Researcher: The target is small ribosomal subunit protein bS6 from Verrucomicrobiota.

Target sequence: MNKKYQTTFILDTRGYNEPVETLVEKLKGVIESAGCQIEACENLGQKTFARATDRNFPAGIYVKFDYEGPANSASIIREKLRLDRTVDRFIVIAK

Starting minibinder sequence: SEQEEEERRDRENAVFLPFVEEEAMNAVRELIAAGKSPAEIEAVIEDLLNQVFEIAREKRSRKLMRDLRRLARRVRRRVRRALAALA

Modelled complex:
């Protein structure tokens, strides 16, 4: 049974030497490899963290995806991104 | 070291909790705009909070759990107020 999901990724591009679009395409691939179909992707740009305490990481790039996929999508996505240093954090909202 | 680990947890809490609240309220606004019922919206928010509690439990931090419980109460209150304004 497919569900609709929304995920916002906070990306850490410090030391990332390629265009951000390359990282966005990697995220699309991860979502699709989990059996999902992407319905929308929005690069929200850089946002300063309201309560950041790490002076070397005061802001991240926010990218939002809307997608549809199977119930186990979140687990697959988290496992695929487990060691990816360019993905600081994300949460999966099942709508 | 314990000191380095505690500082990392503090940084994660300082970024993580505001992020959760922002995403929850953004989702509520989008669901309202999409015409979802209050029951549907509340179910989405409860699923989100459950996910966040599982993440917090894995980090084994009593401080994070207390702060998250406080955040969850605030989010639930804000959601109820937003839904009541639609009635």

Modeller: All the structures and binding effects discussed here are computed, not measured.

Researcher: What does A14I+F16Y+E23Q+L48Y do to the binder?

Modeller: Predicted binding is much weaker, and the starting design remains the running best. In that design, binder F16 rests against target R89, E23 hydrogen-bonds to target T8, and L48 lies on target I91 and I93, while A14 is peripheral. The larger side chains may crowd the interface, but the variant cannot be placed reliably, so no single cause emerges.

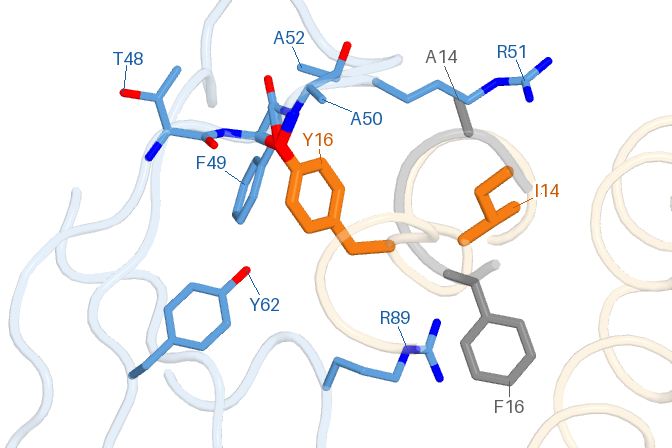
F16Y and A14I near target F49, R51, Y62 and R89, with old side chains gray, new ones orange and target residues blue. Only one of the repeated predictions is pictured each time, with dashes for its possible hydrogen bonds; the text goes by what most predictions agree on, which may be fewer bonds.

Researcher: What about F53R, in the binder's second helix?

Modeller: It is expected to help, and it becomes the running best. Neither phenylalanine nor arginine keeps a steady contact with the target here. Binder R11 gains packing against target T53, but the contacts offer little explanation for the improvement.

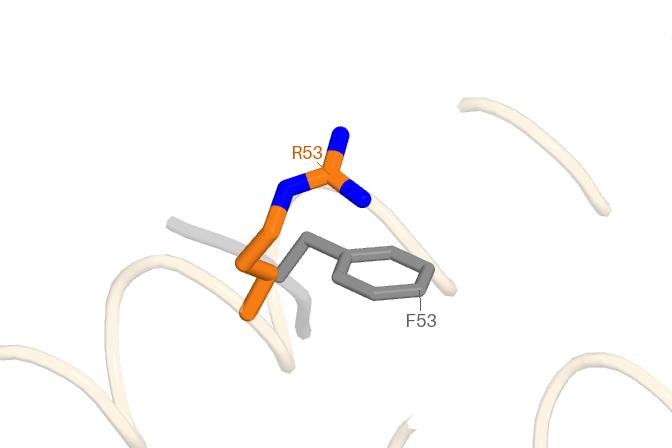
F53R, with no target residue near enough to be drawn.

Researcher: How does F16G+F19L+L31M+Q51A fare?

Modeller: This is expected to be a much weaker binder, so we keep the running best. There, binder F19 covers a patch including target I10, Y62 and I91, while Q51 hydrogen-bonds to target R78 and the backbone of V92. No trustworthy pose emerges for the variant. Removing the rings at 16 and 19 along with the amide at 51 plausibly strips away too much.

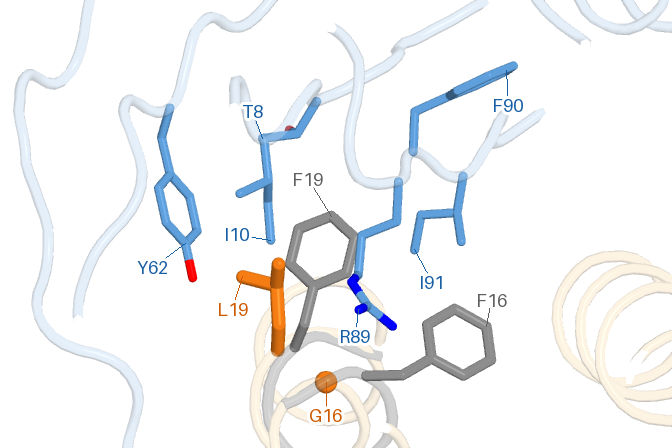
F19L and F16G laid onto the earlier pose, near target T8, I10, Y62, R89 and I91.

Researcher: And E12A alone?

Modeller: It is predicted to be very harmful and is dropped. The backbone of binder E12 hydrogen-bonds to target R89, whereas alanine only grazes that residue, and binder R11 loses its packing on target T53. Alanine has the same backbone, so the first helix may sit slightly differently, or the glutamate's charge may matter near the arginine.

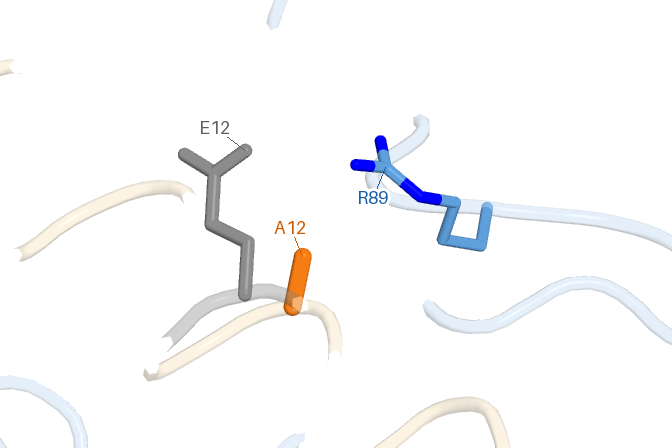
E12A beside target R89.

Researcher: What comes of A14Y+V44E+L48R+Q51Y?

Modeller: Predicted binding is far weaker, and the running best stands. Binder V44 and L48, which pack against target K95 and the I91 and I93 pair respectively, become charged, and a bulky ring replaces the hydrogen-bonding Q51. Arginine seems a poor partner for isoleucines, but without a dependable pose that is only an inference.

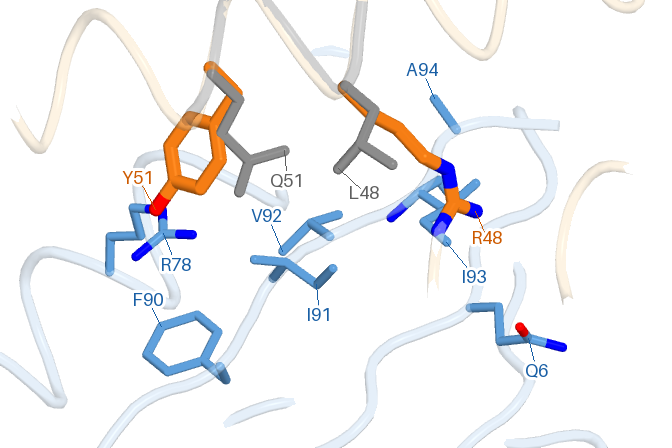
Q51Y and L48R laid onto the earlier pose, near target R78, I91, V92 and I93.

Researcher: What happens with F19H?

Modeller: Predicted binding is much stronger, making this the running best. Histidine is a smaller, polar ring. It gives up the phenylalanine's packing on target I10, R89, F90 and I91, stays against T8 and Y62, and adds a hydrogen bond to T8, while binder E23 loses its own.

The pose also shifts, bringing binder E5 into a salt bridge with target R14 and binder R8 against that same arginine, despite their like charges. The gain may owe as much to this repositioning as to the histidine itself.

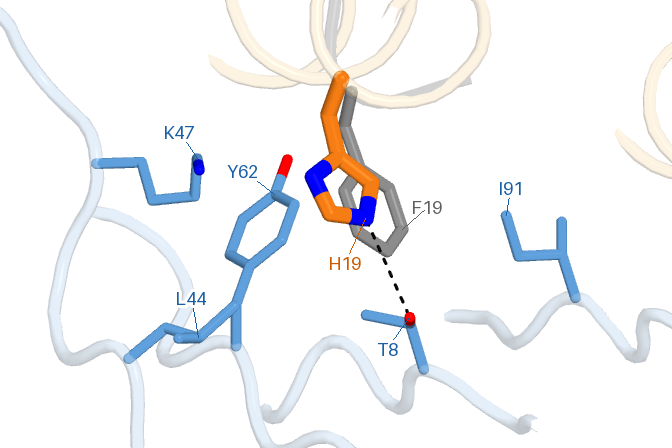
F19H with the old binder laid onto the new pose, near target T8, L44, K47, Y62 and I91.

Researcher: Does D47N make a difference?

Modeller: It is predicted to be harmless but no benefit, so it is not kept. Aspartate and asparagine both just brush target V92, which suggests that the charge matters little at this edge.

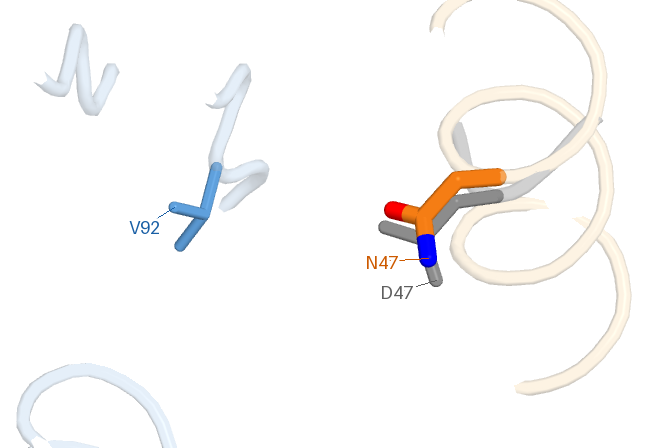
D47N beside target V92.

Researcher: How about E12P+E30Q+V44D+Q51I?

Modeller: The combination is expected to hurt badly and is discarded. In the shifted pose, binder E12 hydrogen-bonds to target Y62 and the backbone of G60, E30 pairs with target K95, and Q51 still bonds to target R78 and V92. The replacements are ill suited to those interactions, and proline can distort a helix. The variant's placement is too uncertain to separate these effects.

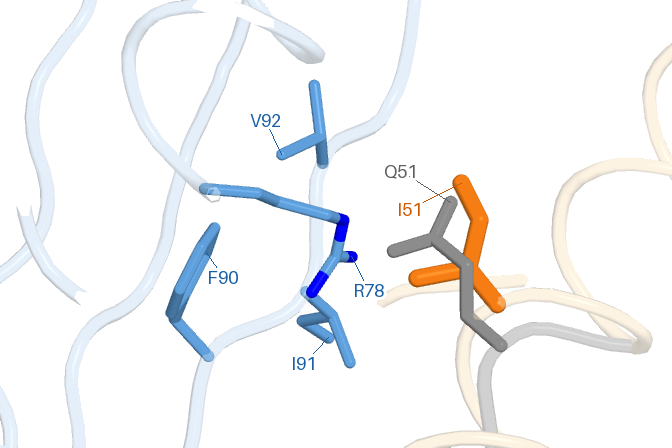
Q51I laid onto the earlier pose, near target R78, F90, I91 and V92.

Researcher: What does R9E+E12A+H19F+E30R give?

Modeller: It is expected to be a stronger binder, and the whole set is carried into the running best. Binder R9 has no steady partner, but E9 forms a salt bridge with target R89, albeit near the like-charged D88. The restored binder F19 gives up the hydrogen bond to target T8 and packs on T8, L44, K47 and Y62, a different patch from its original one. Binder R30 trades the salt bridge with target K95 for a hydrogen bond to Q6, and binder A14 and V15 gain packing on target F49 and A59 respectively.

Binder A12 loses the glutamate's hydrogen bonds, yet this mutation, so costly alone in the earlier pose, is now part of an improvement. Perhaps E9 compensates by engaging target R89, though no single mutation can take the credit.

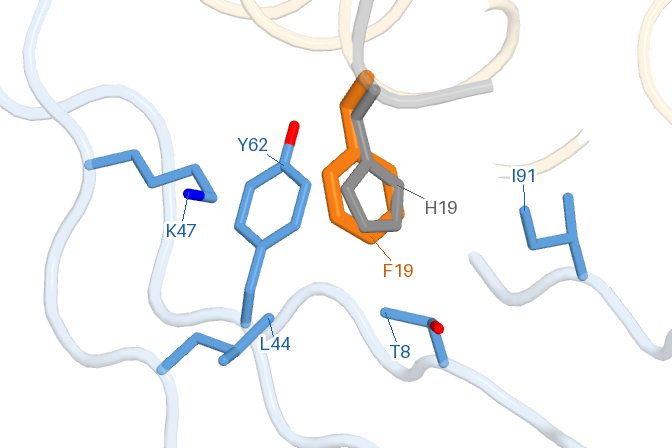
H19F among target T8, L44, K47, Y62 and I91.

Researcher: What is the effect of I55L?

Modeller: Predicted binding is about the same, and we stay with isoleucine. Both side chains lie against target R89, so either greasy shape appears to serve. Binder K59 loses its hydrogen bond to the backbone of target D88 without evident cost.

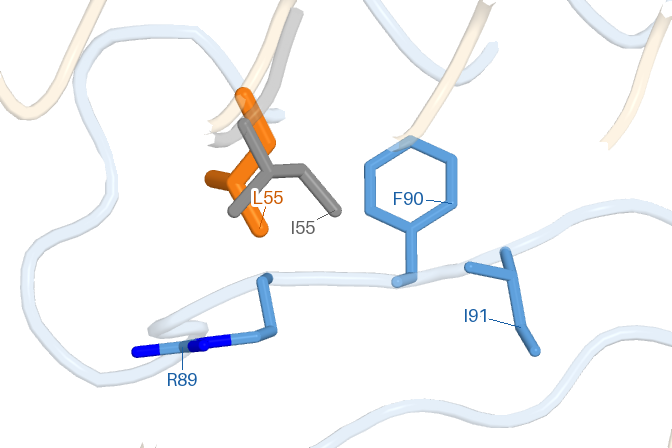
I55L near target R89, F90 and I91.

Researcher: And reversing the charge with R30E?

Modeller: That is predicted to be essentially neutral, so the running best keeps arginine. The hydrogen bond to target Q6 gives way to a salt bridge with K95, and binder A27 regains packing on target I93. Either charge finds a partner, which suggests that E30R contributes little to the earlier gain.

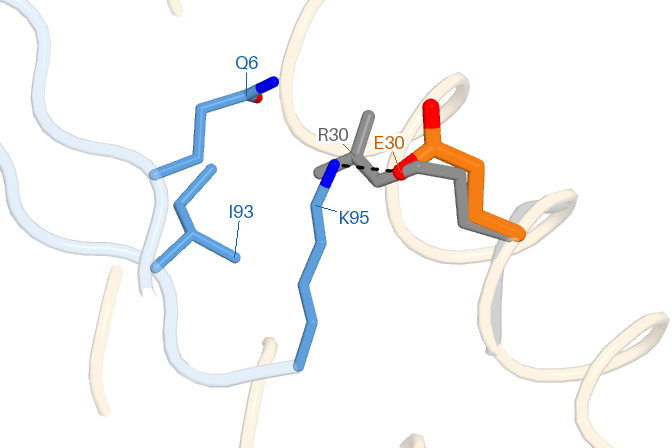
R30E near target Q6, I93 and K95.

Researcher: Where does R11L+F16Y+L48I+Q51E leave us?

Modeller: With much weaker predicted binding, so the running best is unchanged. Binder L11 preserves the arginine's packing on target F49 and F57, but Y16 and I48 both lose contact with target I91, although binder V20 picks it up. Binder E51 forms a salt bridge with target R78 in place of the glutamine's hydrogen bonds to R78 and the V92 backbone. Unlike an amide, a carboxylate cannot donate a hydrogen bond. The poorer fit along target I91 and V92 is a plausible cause, though not an isolated one.

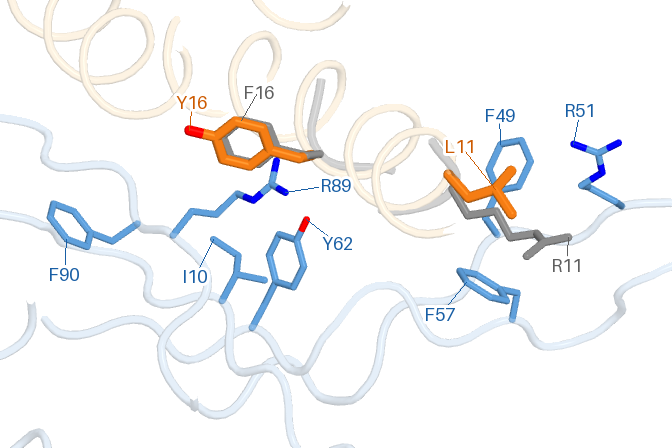
F16Y and R11L near target I10, F49, R51, F57 and R89.

Researcher: What about K59R?

Modeller: It is expected neither to help nor to hurt, and lysine stays. Both residues form a salt bridge with target D88, hydrogen-bond to its backbone and sit near the like-charged R89. Either long, positive side chain seems to fit.

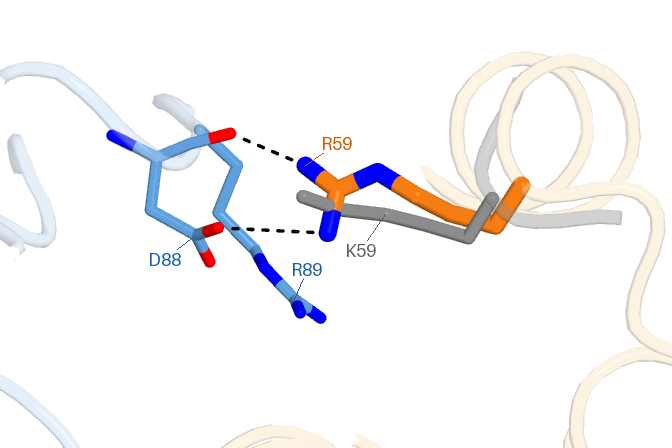
K59R beside target D88 and R89.

Researcher: How does E5F turn out?

Modeller: Predicted binding barely changes, and the mutation is not adopted. The salt bridge with target R14 disappears, and phenylalanine finds no lasting partner. Elsewhere, the backbone of binder F16 gains a hydrogen bond to target Y62, while binder K59 swaps its bond to the target D88 backbone for packing on R89. The salt bridge near the binder's tip therefore looks dispensable.

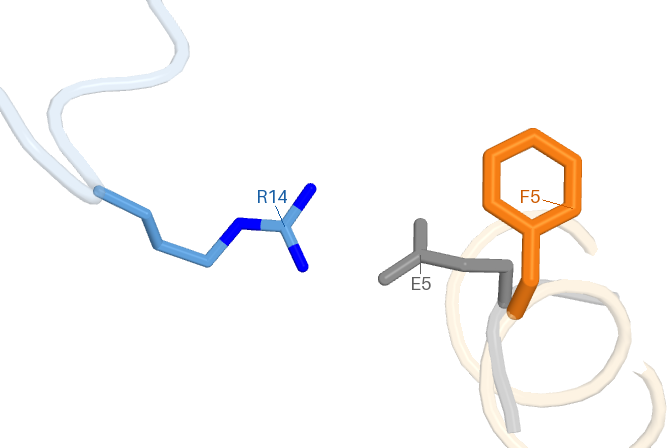
E5F beside target R14.

Researcher: What follows from R11I+V15L+V52W+K59Q?

Modeller: A far weaker binder is expected, and the running best holds. There, binder R11 lies on target F49 and F57, V15 nestles against target K47, F49 and A59, and V52 only skims target I91. Larger residues at 15 and 52 may not fit, and Q59 cannot form a salt bridge with target D88. With no credible pose, these remain possibilities.

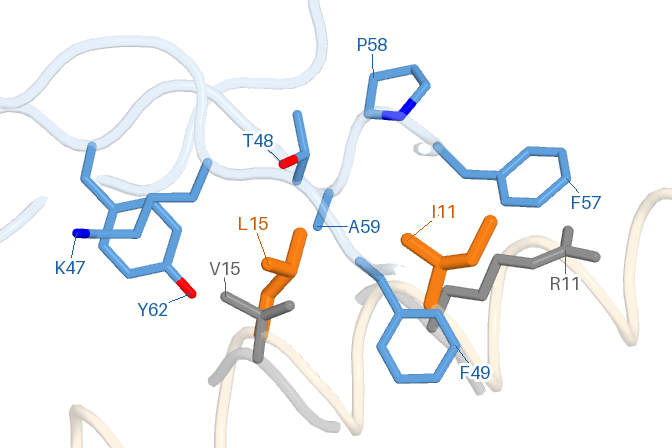
V15L and R11I laid onto the earlier pose, near target K47, F49, F57 and A59.

Researcher: And F19Y+E23Q+R30E+A34Q?

Modeller: Together they are predicted to be harmless, with no clear gain, so they are not kept. Binder Y19 retains the phenylalanine's packing, reaches target I91 and hydrogen-bonds to T8. Binder Q23 loses the glutamate's salt bridge with target K64, E30 pairs with target K95 instead of Q6, and Q34 merely brushes K95. The gains and losses may cancel.

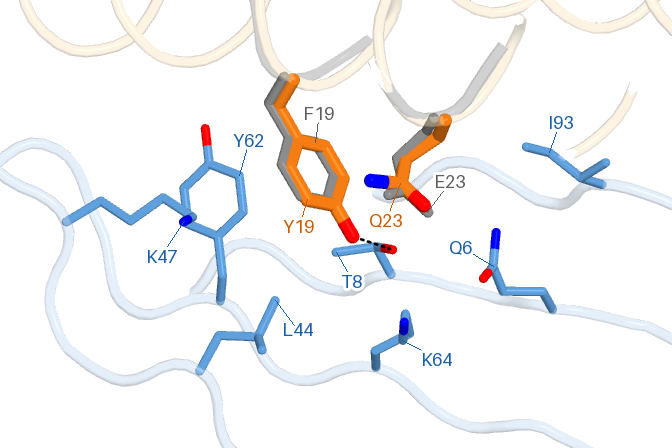
F19Y and E23Q near target T8, L44, K47, Y62 and K64.

Researcher: Which design is best overall?

Modeller: The one from round nine, which differs from the start by R9E+E12A+E30R+F53R. Its modelled interface is confident, and its predicted binding is much stronger than that of the starting design.

Final sequence: SEQEEEEREDRANAVFLPFVEEEAMNAVRRLIAAGKSPAEIEAVIEDLLNQVREIAREKRSRKLMRDLRRLARRVRRRVRRALAALA

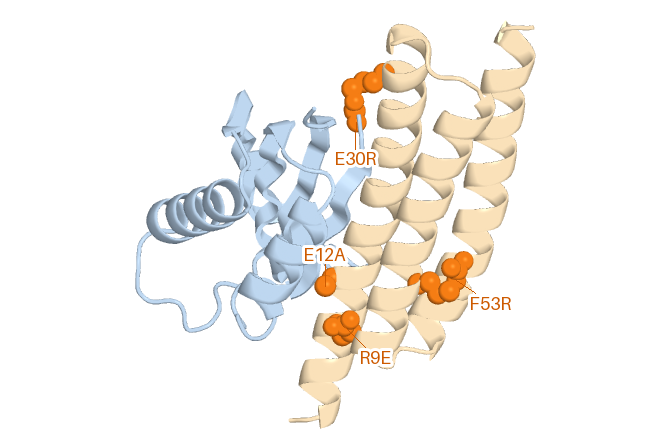
The whole final complex, with the target pale blue, the binder pale orange and side chains that differ from the start as orange spheres.

Researcher: What does this target want from a binder?

Modeller: The predictions favor two helices laid against its strands. On the binder's first helix, they favor a ring at 19 against target T8 and Y62, with phenylalanine, tyrosine and histidine each workable in the shifted pose. Alongside it, F16 covers target I10, R89 and I91, while R11, A14 and V15 gather around target F49. On the second helix, they favor leucine at 48 against target I91 and I93, and glutamine at 51 for target R78 and the V92 backbone. Every variant altering binder 11, 14, 15, 16, 48 or 51 has much weaker predicted binding, although none of these positions is changed alone.

Around that core, the best design pairs binder E9 with target R89, E23 with target K64, and K59 with target D88. Binder positions 5, 30, 47, 55 and 59 tolerate the single substitutions tried. The predictions discourage combinations that strip away the central rings, add bulk or charge among the closely packed residues, or remove the amide at 51. They also caution against assuming that a mutation behaves alike in every setting, as positions 12 and 19 show.